# Mutations of a two-helix minibinder against a Pseudomonas DUF4398 protein

The target is a DUF4398 domain-containing protein from an unclassified Pseudomonas, or possibly one domain of it.

Target sequence: MINSSRTLLLTLAIGGSLALAGCAGNPPTEQLASANAVIKSAEAAGGPEYAPADMKAAQDKMTQAQLLMQGQEYEQARRLIEQAEADARVAERRALAGKAQRGLHDAQQGVQQIREEGSRTPIIVQ

Starting binder, 64 residues: DIRRRKRRYIRIALSIIIEMRKAMRKEEEEEERGGGGRREREVRREEIEILAPALKILLILLLE

Backbone model:
């Protein structure tokens, strides 16, 4: 009996302190991790090669967001992180499309070459 | 040799078509939850411009 009320009060006090620590807004740690993951995925897909402007925009926004986080402006940082993630998703999509376009171009030339080879070896007809 | 190259290009065209359709379907689901921006619409147009020629190549190789 003796420690249940004190344990509950201590738990509420600790919980209350954590809530008060977040009164300036919570640091956007989840959004930061998500944006970094998408940026890494875009880099792996070839974003720097196929979408350098979108990759630069995403990275610049992440840098600006980190500065805002140091100044405890978490809401503005969160918005930049979300924008950086969107830019990275566009970069990843463009990288995938760019690789597909290169493969398409190579296939188009290969098909044309096959058709030209067929024309140079005429079918012998009686 | 020509048959092997022809099969290779068929596989390439099919791979492009499959991957682009998967990407476009995923993007449509994401855009239904939130409106797409101008850059997202530009990328979708780029994807469509890839899909049509890839289908044309596939048809040419299969109809030969």
């Amino acid at each position: 009996m003796i420690n249940s009320s004190r344990t509950l009060l201590l738990t509420l006090a600790i919980g209350g302190s954590l809530a008060l620590a977040g009164c300036a807004g919570n640091p956007p740690t989840e959004q930061l991790a998500s944006a970094n993951a998408v940026i890494k995925s875009a880099e792996a897909a070839g974003g720097p090669e196929y979408a350098p402007a979108d990759m630069k925009a995403a990275q610049d926004k992440m840098t600006q967001a980190q500065l805002l986080m140091q100044g405890q402006e978490y809401e503005q940082a969160r918005r930049l992180i979300e924008q950086a993630e969107a830019d990275a998703r566009v970069a990843e999509r463009r990288a995938l499309a760019g690789k597909a376009q290169r493969g398409l171009h190579d296939a188009q030339q290969g098909v044309q070459q096959i058709r030209e080879e067929g024309s140079r070896t005429p079918i012998i007809v009686q | 040799d020509i048959r092997r190259r022809k099969r290779r290009y068929i596989r390439i065209a099919l791979s492009i078509i499959i991957e682009m359709r998967k990407a476009m379907r995923k993007e449509e689901e994401e855009e239904e939850r939130g409106g797409g921006g101008r850059r997202e619409r530009e990328v979708r147009r780029e994807e469509i411009e890839i899909l049509a020629p890839a289908l044309k190549i596939l048809l040419i190789l299969l109809l030969e």

The site is a helical face running from about E85 to E117 of the target, joined by D54. One end is rich in charge (D54, D87, R89, R93, R94), the middle presents small or nonpolar residues (A97, A100, G103, L104, A107, G110, V111), and the far end carries I114, R115 and E117. Both binder helices lie along this face.

All structures and binding outcomes here are predicted, not measured. Each candidate is compared with the parent sequence, the best design up to that point. Mutations always refer to the binder.

## 1. R44->L/P53->K

When R44->L/P53->K is modeled, the complex is strongly destabilized. In the parent, R44 only grazes target R93, and P53 rests on target L104, both from helix 2. The candidate has no reliable placement on the target, so neither mutation can be singled out. Both are discarded.

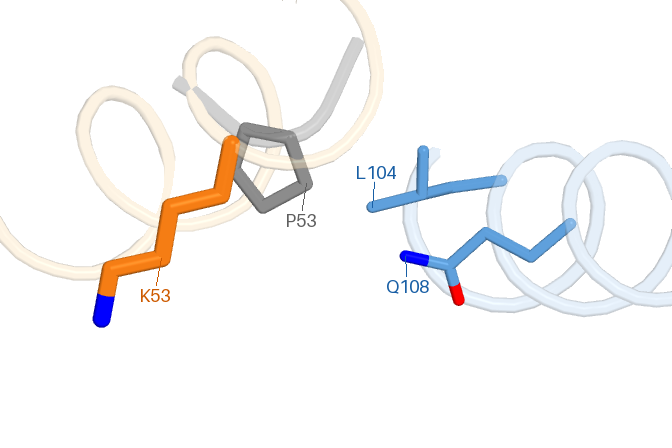
P53->K overlaid on the parent's pose near target L104 and Q108, with the old side chain gray, the new one orange and target residues blue. In every panel, a dashed line is a polar contact in that particular model; the text follows the consensus of the predictions, so the two can differ.

## 2. R39->A

The binder with R39->A is predicted to roughly match the parent sequence. Alanine keeps the contact with target V90 but gives up the salt bridges to target D54 and D87. It also removes a positive charge close to target K61, and binder E64 gains a salt bridge to target R115. These changes may offset one another. The parent is retained.

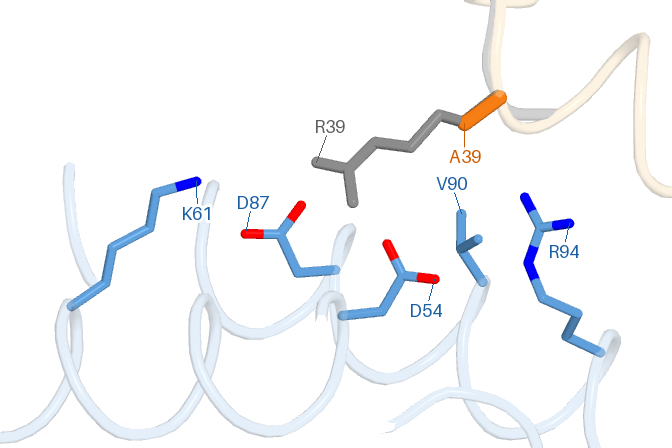
R39->A with target D54, K61, D87, V90 and R94.

## 3. P53->Y

Our model estimates that P53->Y boosts binding. Tyrosine keeps proline's contact with target L104 and extends to Q108. Proline also lacks the amide hydrogen that a helix uses for backbone bonding, so both a larger contact surface and a more regular helix may contribute. Nearby, binder A54 meets target L104, while binder E30 replaces E47 as a salt-bridge partner of target R93. This candidate becomes the parent.

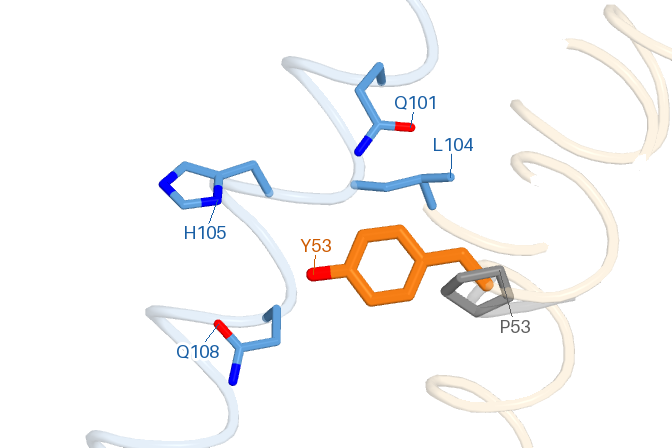
P53->Y with target Q101, L104, H105 and Q108.

## 4. I12->H

I12->H, when placed in the parent sequence, shifts predicted binding unfavorably. I12, in helix 1, has no persistent target contact, and histidine only brushes target G103 and A107. These small residues offer a polar ring no side-chain hydrogen-bond partner, which may explain the decline. The salt bridge between binder E30 and target R93 is also lost. I12 stays.

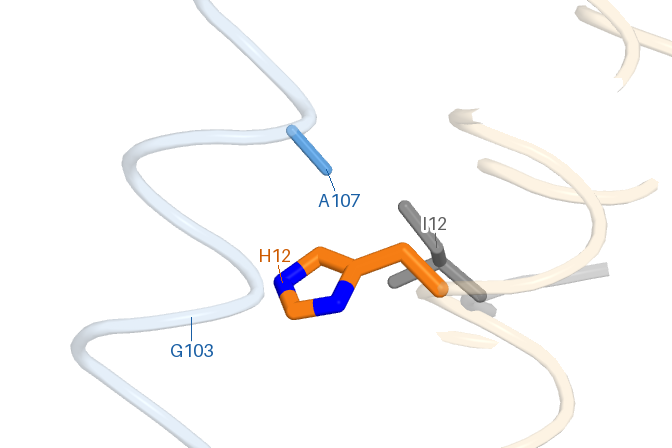
I12->H with target G103 and A107.

## 5. E40->Q/E46->W

The computed reading for E40->Q/E46->W is a probable large loss in affinity. In the parent, E40 lies against target V90, and E46 has no lasting contact. The mutations remove negative charge from helix 2 near an arginine-rich stretch of the target, but the candidate adopts no dependable pose and the cause is unresolved. Neither is kept.

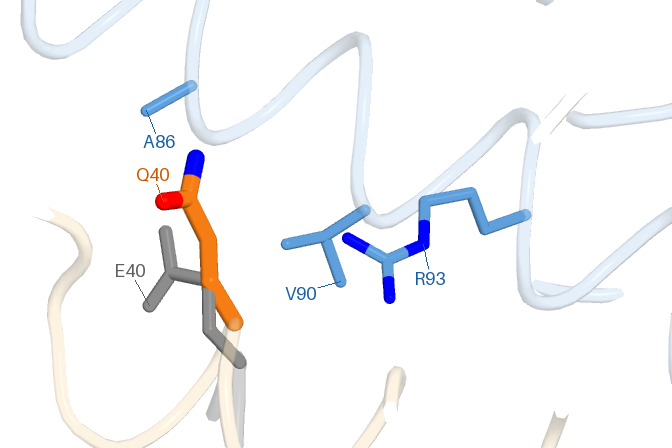
E40->Q with target A86, V90 and R93.

## 6. K26->E/E64->L

Modeling K26->E/E64->L gives a much less stable complex. The parent's C-terminal E64 lies against target R115 and forms a salt bridge with it, which leucine cannot do. K26, in helix 1, has no consistent target contact. With no credible pose for the candidate, the effects of the charge reversal and the terminal mutation cannot be separated. The parent stands.

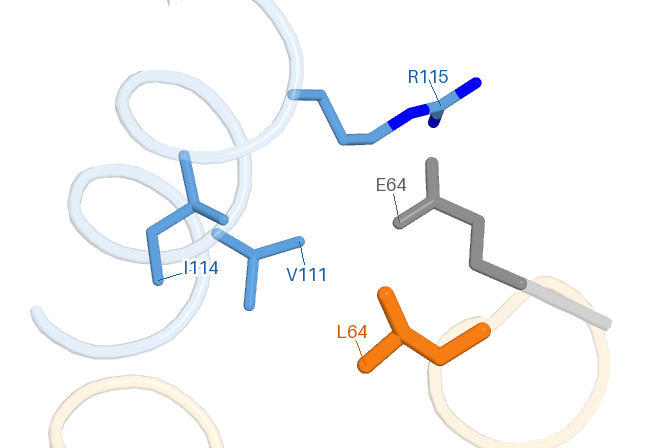
E64->L with target V111, I114 and R115.

## 7. M20->L/Y53->K/E64->L

The binder with M20->L/Y53->K/E64->L is predicted to outbind the parent sequence. L20, like methionine, only skims target A100. K53 lightly touches target Q101 and L104, where tyrosine sat against L104 and Q108. L64 stays against target R115 without the salt bridge, and binder E47 takes over from E30 in pairing with target R93.

These contacts do not explain the gain. However, K53 and L64 are evidently tolerated here, which casts suspicion on their partners in candidates 1 and 6, R44->L and K26->E, although the backgrounds differ. All three mutations are carried forward.

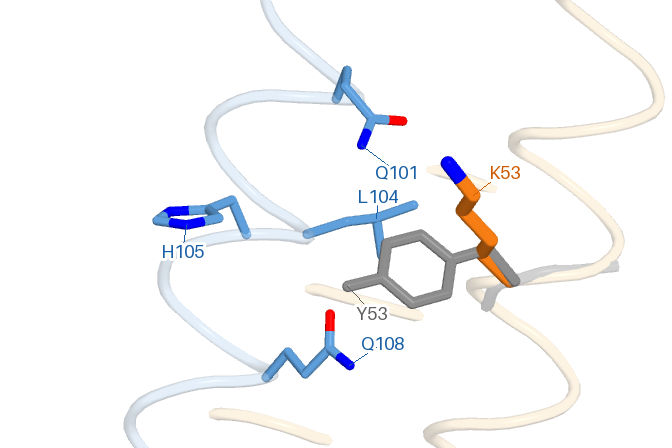
Y53->K with target Q101, L104, H105 and Q108.

## 8. Y9->M/I16->L/I57->Q

Our model estimates that Y9->M/I16->L/I57->Q sharply diminishes binding. In the parent, Y9 covers target A107, G110 and I114, I16 covers A100, G103 and L104, and I57 meets Q108. Reshaping this largely nonpolar surface on both helices at once, and adding a polar amide, may spoil the fit. No reliable pose emerges to apportion the loss, and the set is dropped.

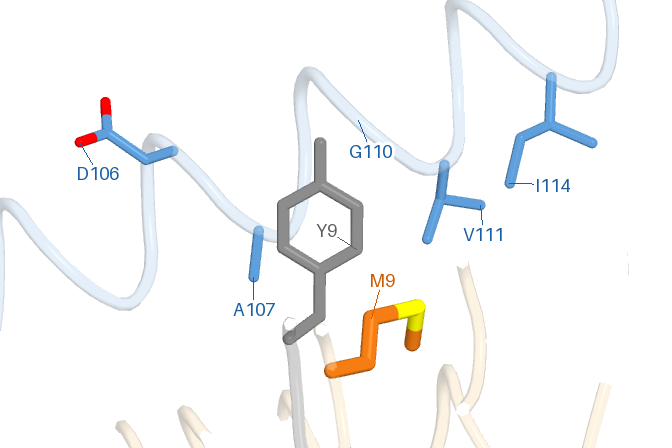
Y9->M with target D106, A107, G110, V111 and I114.

## 9. I50->H

Placed in the parent sequence, I50->H moves predicted binding far in the unfavorable direction. I50 sits in the middle of helix 2, against target A97 and L104. This mutation alone leaves the binder without a well-defined placement. A flat, polar imidazole probably cannot replace a branched hydrocarbon on that nonpolar patch. I50 is retained.

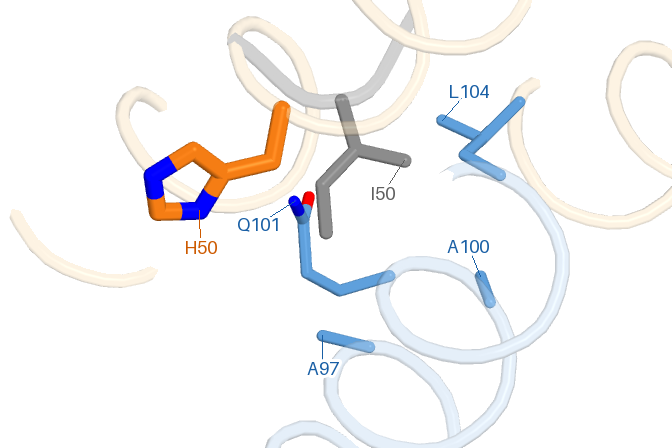
I50->H overlaid on the parent's pose, with target A97, A100, Q101 and L104.

## 10. E42->R/R44->H

For E42->R/R44->H, the prediction is a probable steep fall in affinity. E42 forms a salt bridge with target R94, whereas R42 carries the same charge as that residue and makes no stable contact. H44 only grazes target R93, easing the like-charge approach of R44. Binder E30 and E40 also lose their packing on target R89 and V90. The charge reversal is a plausible cause but is not isolated. Both mutations are rejected.

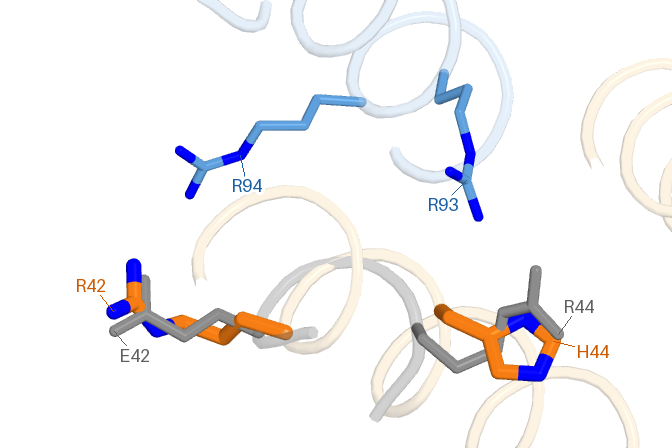
E42->R/R44->H with target R93 and R94.

## 11. R39->E/V43->I

When R39->E/V43->I is modeled, the complex is severely destabilized, with no trustworthy pose. Glutamate puts negative charge where R39 pairs with target D54 and D87. Since alanine was tolerated here, repulsion seems a likelier problem than the missing salt bridges. The larger isoleucine could also crowd target R93 and R94, against which V43 sits. The parent is unchanged.

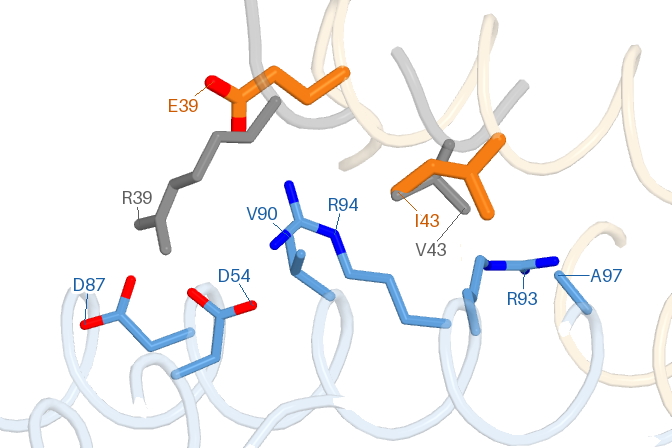
R39->E/V43->I with target D54, D87, V90, R93, R94 and A97.

## 12. Y9->I/E30->R

The binder with Y9->I/E30->R is expected to outperform the parent sequence. I9 keeps target A107 and G110 and exchanges I114 for V111. Binder I12, K53 and L64 settle onto target G103, L104 and I114, respectively, although I50 loses L104. The compact isoleucine may let the helices seat more closely.

R30 still lies against target R89 but replaces a salt bridge with a like-charge approach, which by itself would not explain a gain. Neither mutation is tested alone, and both enter the parent.

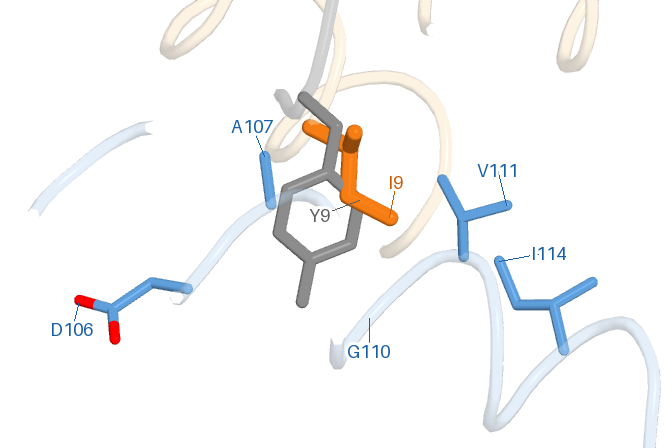
Y9->I with target D106, A107, G110, V111 and I114.

## 13. R5->W/I9->V/E27->M

Our model estimates that R5->W/I9->V/E27->M greatly weakens binding. Tryptophan cannot keep the salt bridge from R5 to target E117, valine shortens the side chain facing target A107, G110 and V111, and methionine removes an acid lying against target R93. Any of these helix 1 changes could matter, and the candidate yields no dependable pose. None is adopted.

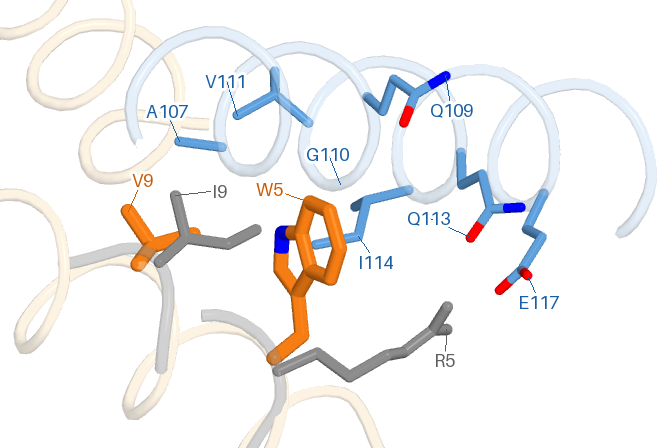
R5->W/I9->V overlaid on the parent's pose, with target A107, G110, V111, I114 and E117.

## 14. R30->Q/R44->Y

R30->Q/R44->Y, introduced into the parent sequence, shifts predicted binding for the worse. The mutations remove like charges near target R89 and R93, but Q30 and Y44 make only glancing contact with those residues. Lost packing at position 30 may outweigh any electrostatic relief, or R44 may have a role that the contacts do not reveal. Both arginines remain.

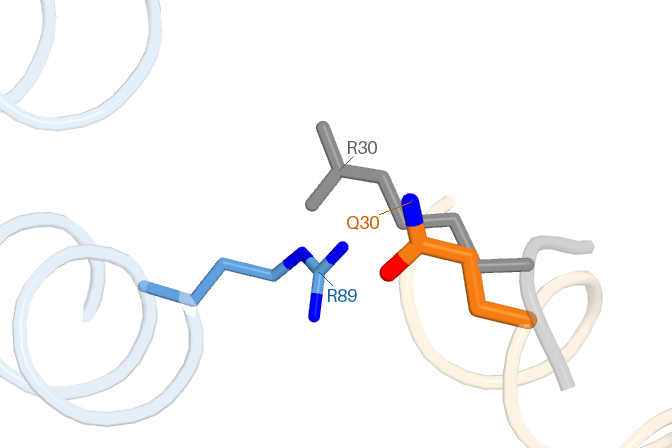
R30->Q with target R89.

## 15. R5->K/R30->L

The modeled result for R5->K/R30->L is probably a major loss in affinity, and no convincing pose is found. R5 lies on target I114 and pairs with E117. Lysine preserves the charge but lacks arginine's reach and broad hydrogen-bonding group. Leucine shortens and neutralizes the side chain resting on target R89. Either could be responsible, and the parent is kept.

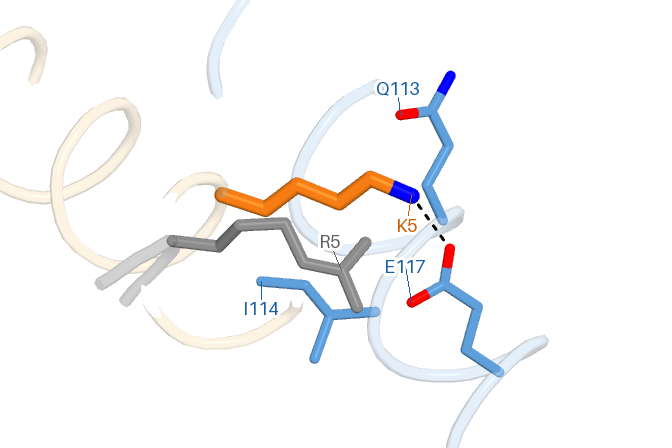
R5->K with target Q113, I114 and E117.

## 16. R30->W/I60->D

With R30->W/I60->D modeled, the complex is strongly destabilized and the binder shifts position. W30 still lies against target R89. I60 lightly touches target V111 and R115, whereas D60 holds no contact, even with the arginine. Binder E42 loses its salt bridge to target R94, and L64 leaves target I114. An acid near the nonpolar patch or the bulky indole may drive the shift. Neither is retained.

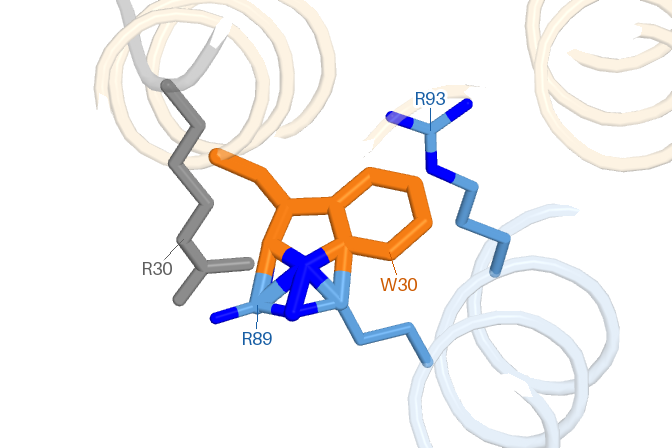
R30->W with target R89 and R93.

## 17. E46->W/E47->M

The binder with E46->W/E47->M is predicted to outbind the parent sequence. E46 only brushes target A97, whereas W46 covers A97 and G98 and both packs against and hydrogen-bonds to Q101. M47 trades a salt bridge with target R93 for packing on R93 and A97. Alanine and glycine leave room for large side chains, and the added nonpolar contact plausibly outweighs the lost charge pairs, which include binder E42 with target R94.

W46 also appeared in candidate 5, so that loss may reflect E40->Q or the different background. Both mutations are carried forward.

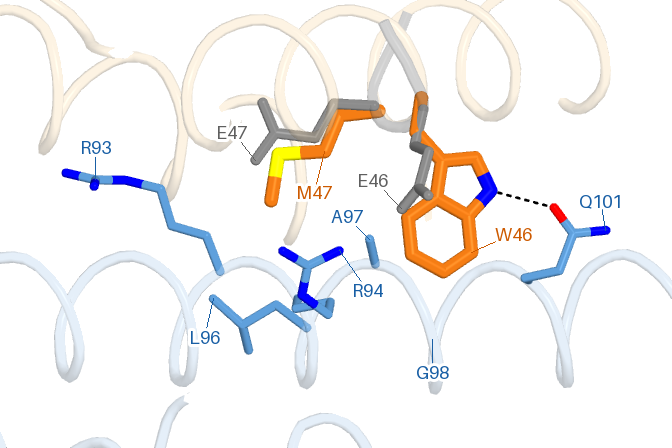
E46->W/E47->M with target R93, R94, L96, A97, G98 and Q101.

## The resulting design and what the target favors

Candidate 17 is the best design overall: DIRRRKRRIIRIALSIIIELRKAMRKEEEREERGGGGRREREVRRWMIEILAKALKILLILLLL

It differs from the start by Y9->I/M20->L/E30->R/E46->W/E47->M/P53->K/E64->L. Its predicted binding is far better, and its interface is modeled with confidence.

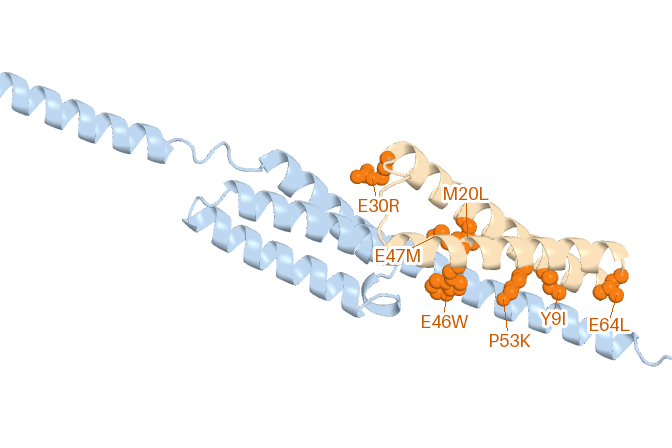
The whole final complex, with the target pale blue, the binder pale orange and side chains that differ from the start shown as orange spheres.

The predictions favor a nonpolar strip over the target's small residues. Binder I9, I12, I16 and L20 follow the target from A100 to V111, while I50, I57 and L61 cover A97 to V111 from the other helix. Large side chains, W46 and M47, suit the surface around target A97, at least as a pair. Binder position 53, beside target L104, accepts tyrosine or lysine, and tyrosine is favored over proline.

Charged residues flank this strip. In the final model, binder R5 pairs with target E117, K26 with E92, E27 with R93, R30 with E85, and R39 with D54 and D87. The pairing with E85 may help explain why R30 is accommodated beside target R89. Salt bridges from binder positions 39, 42, 47 and 64 appear dispensable.

The clearest thing to avoid is histidine at binder position 50 or 12, and by inference other polar groups in the nonpolar strip. The predictions also disfavor reversing the charge at binder positions 26, 39 or 42, placing an acid at 60, and replacing R5, R30 or R44, although that evidence comes only from combined mutations.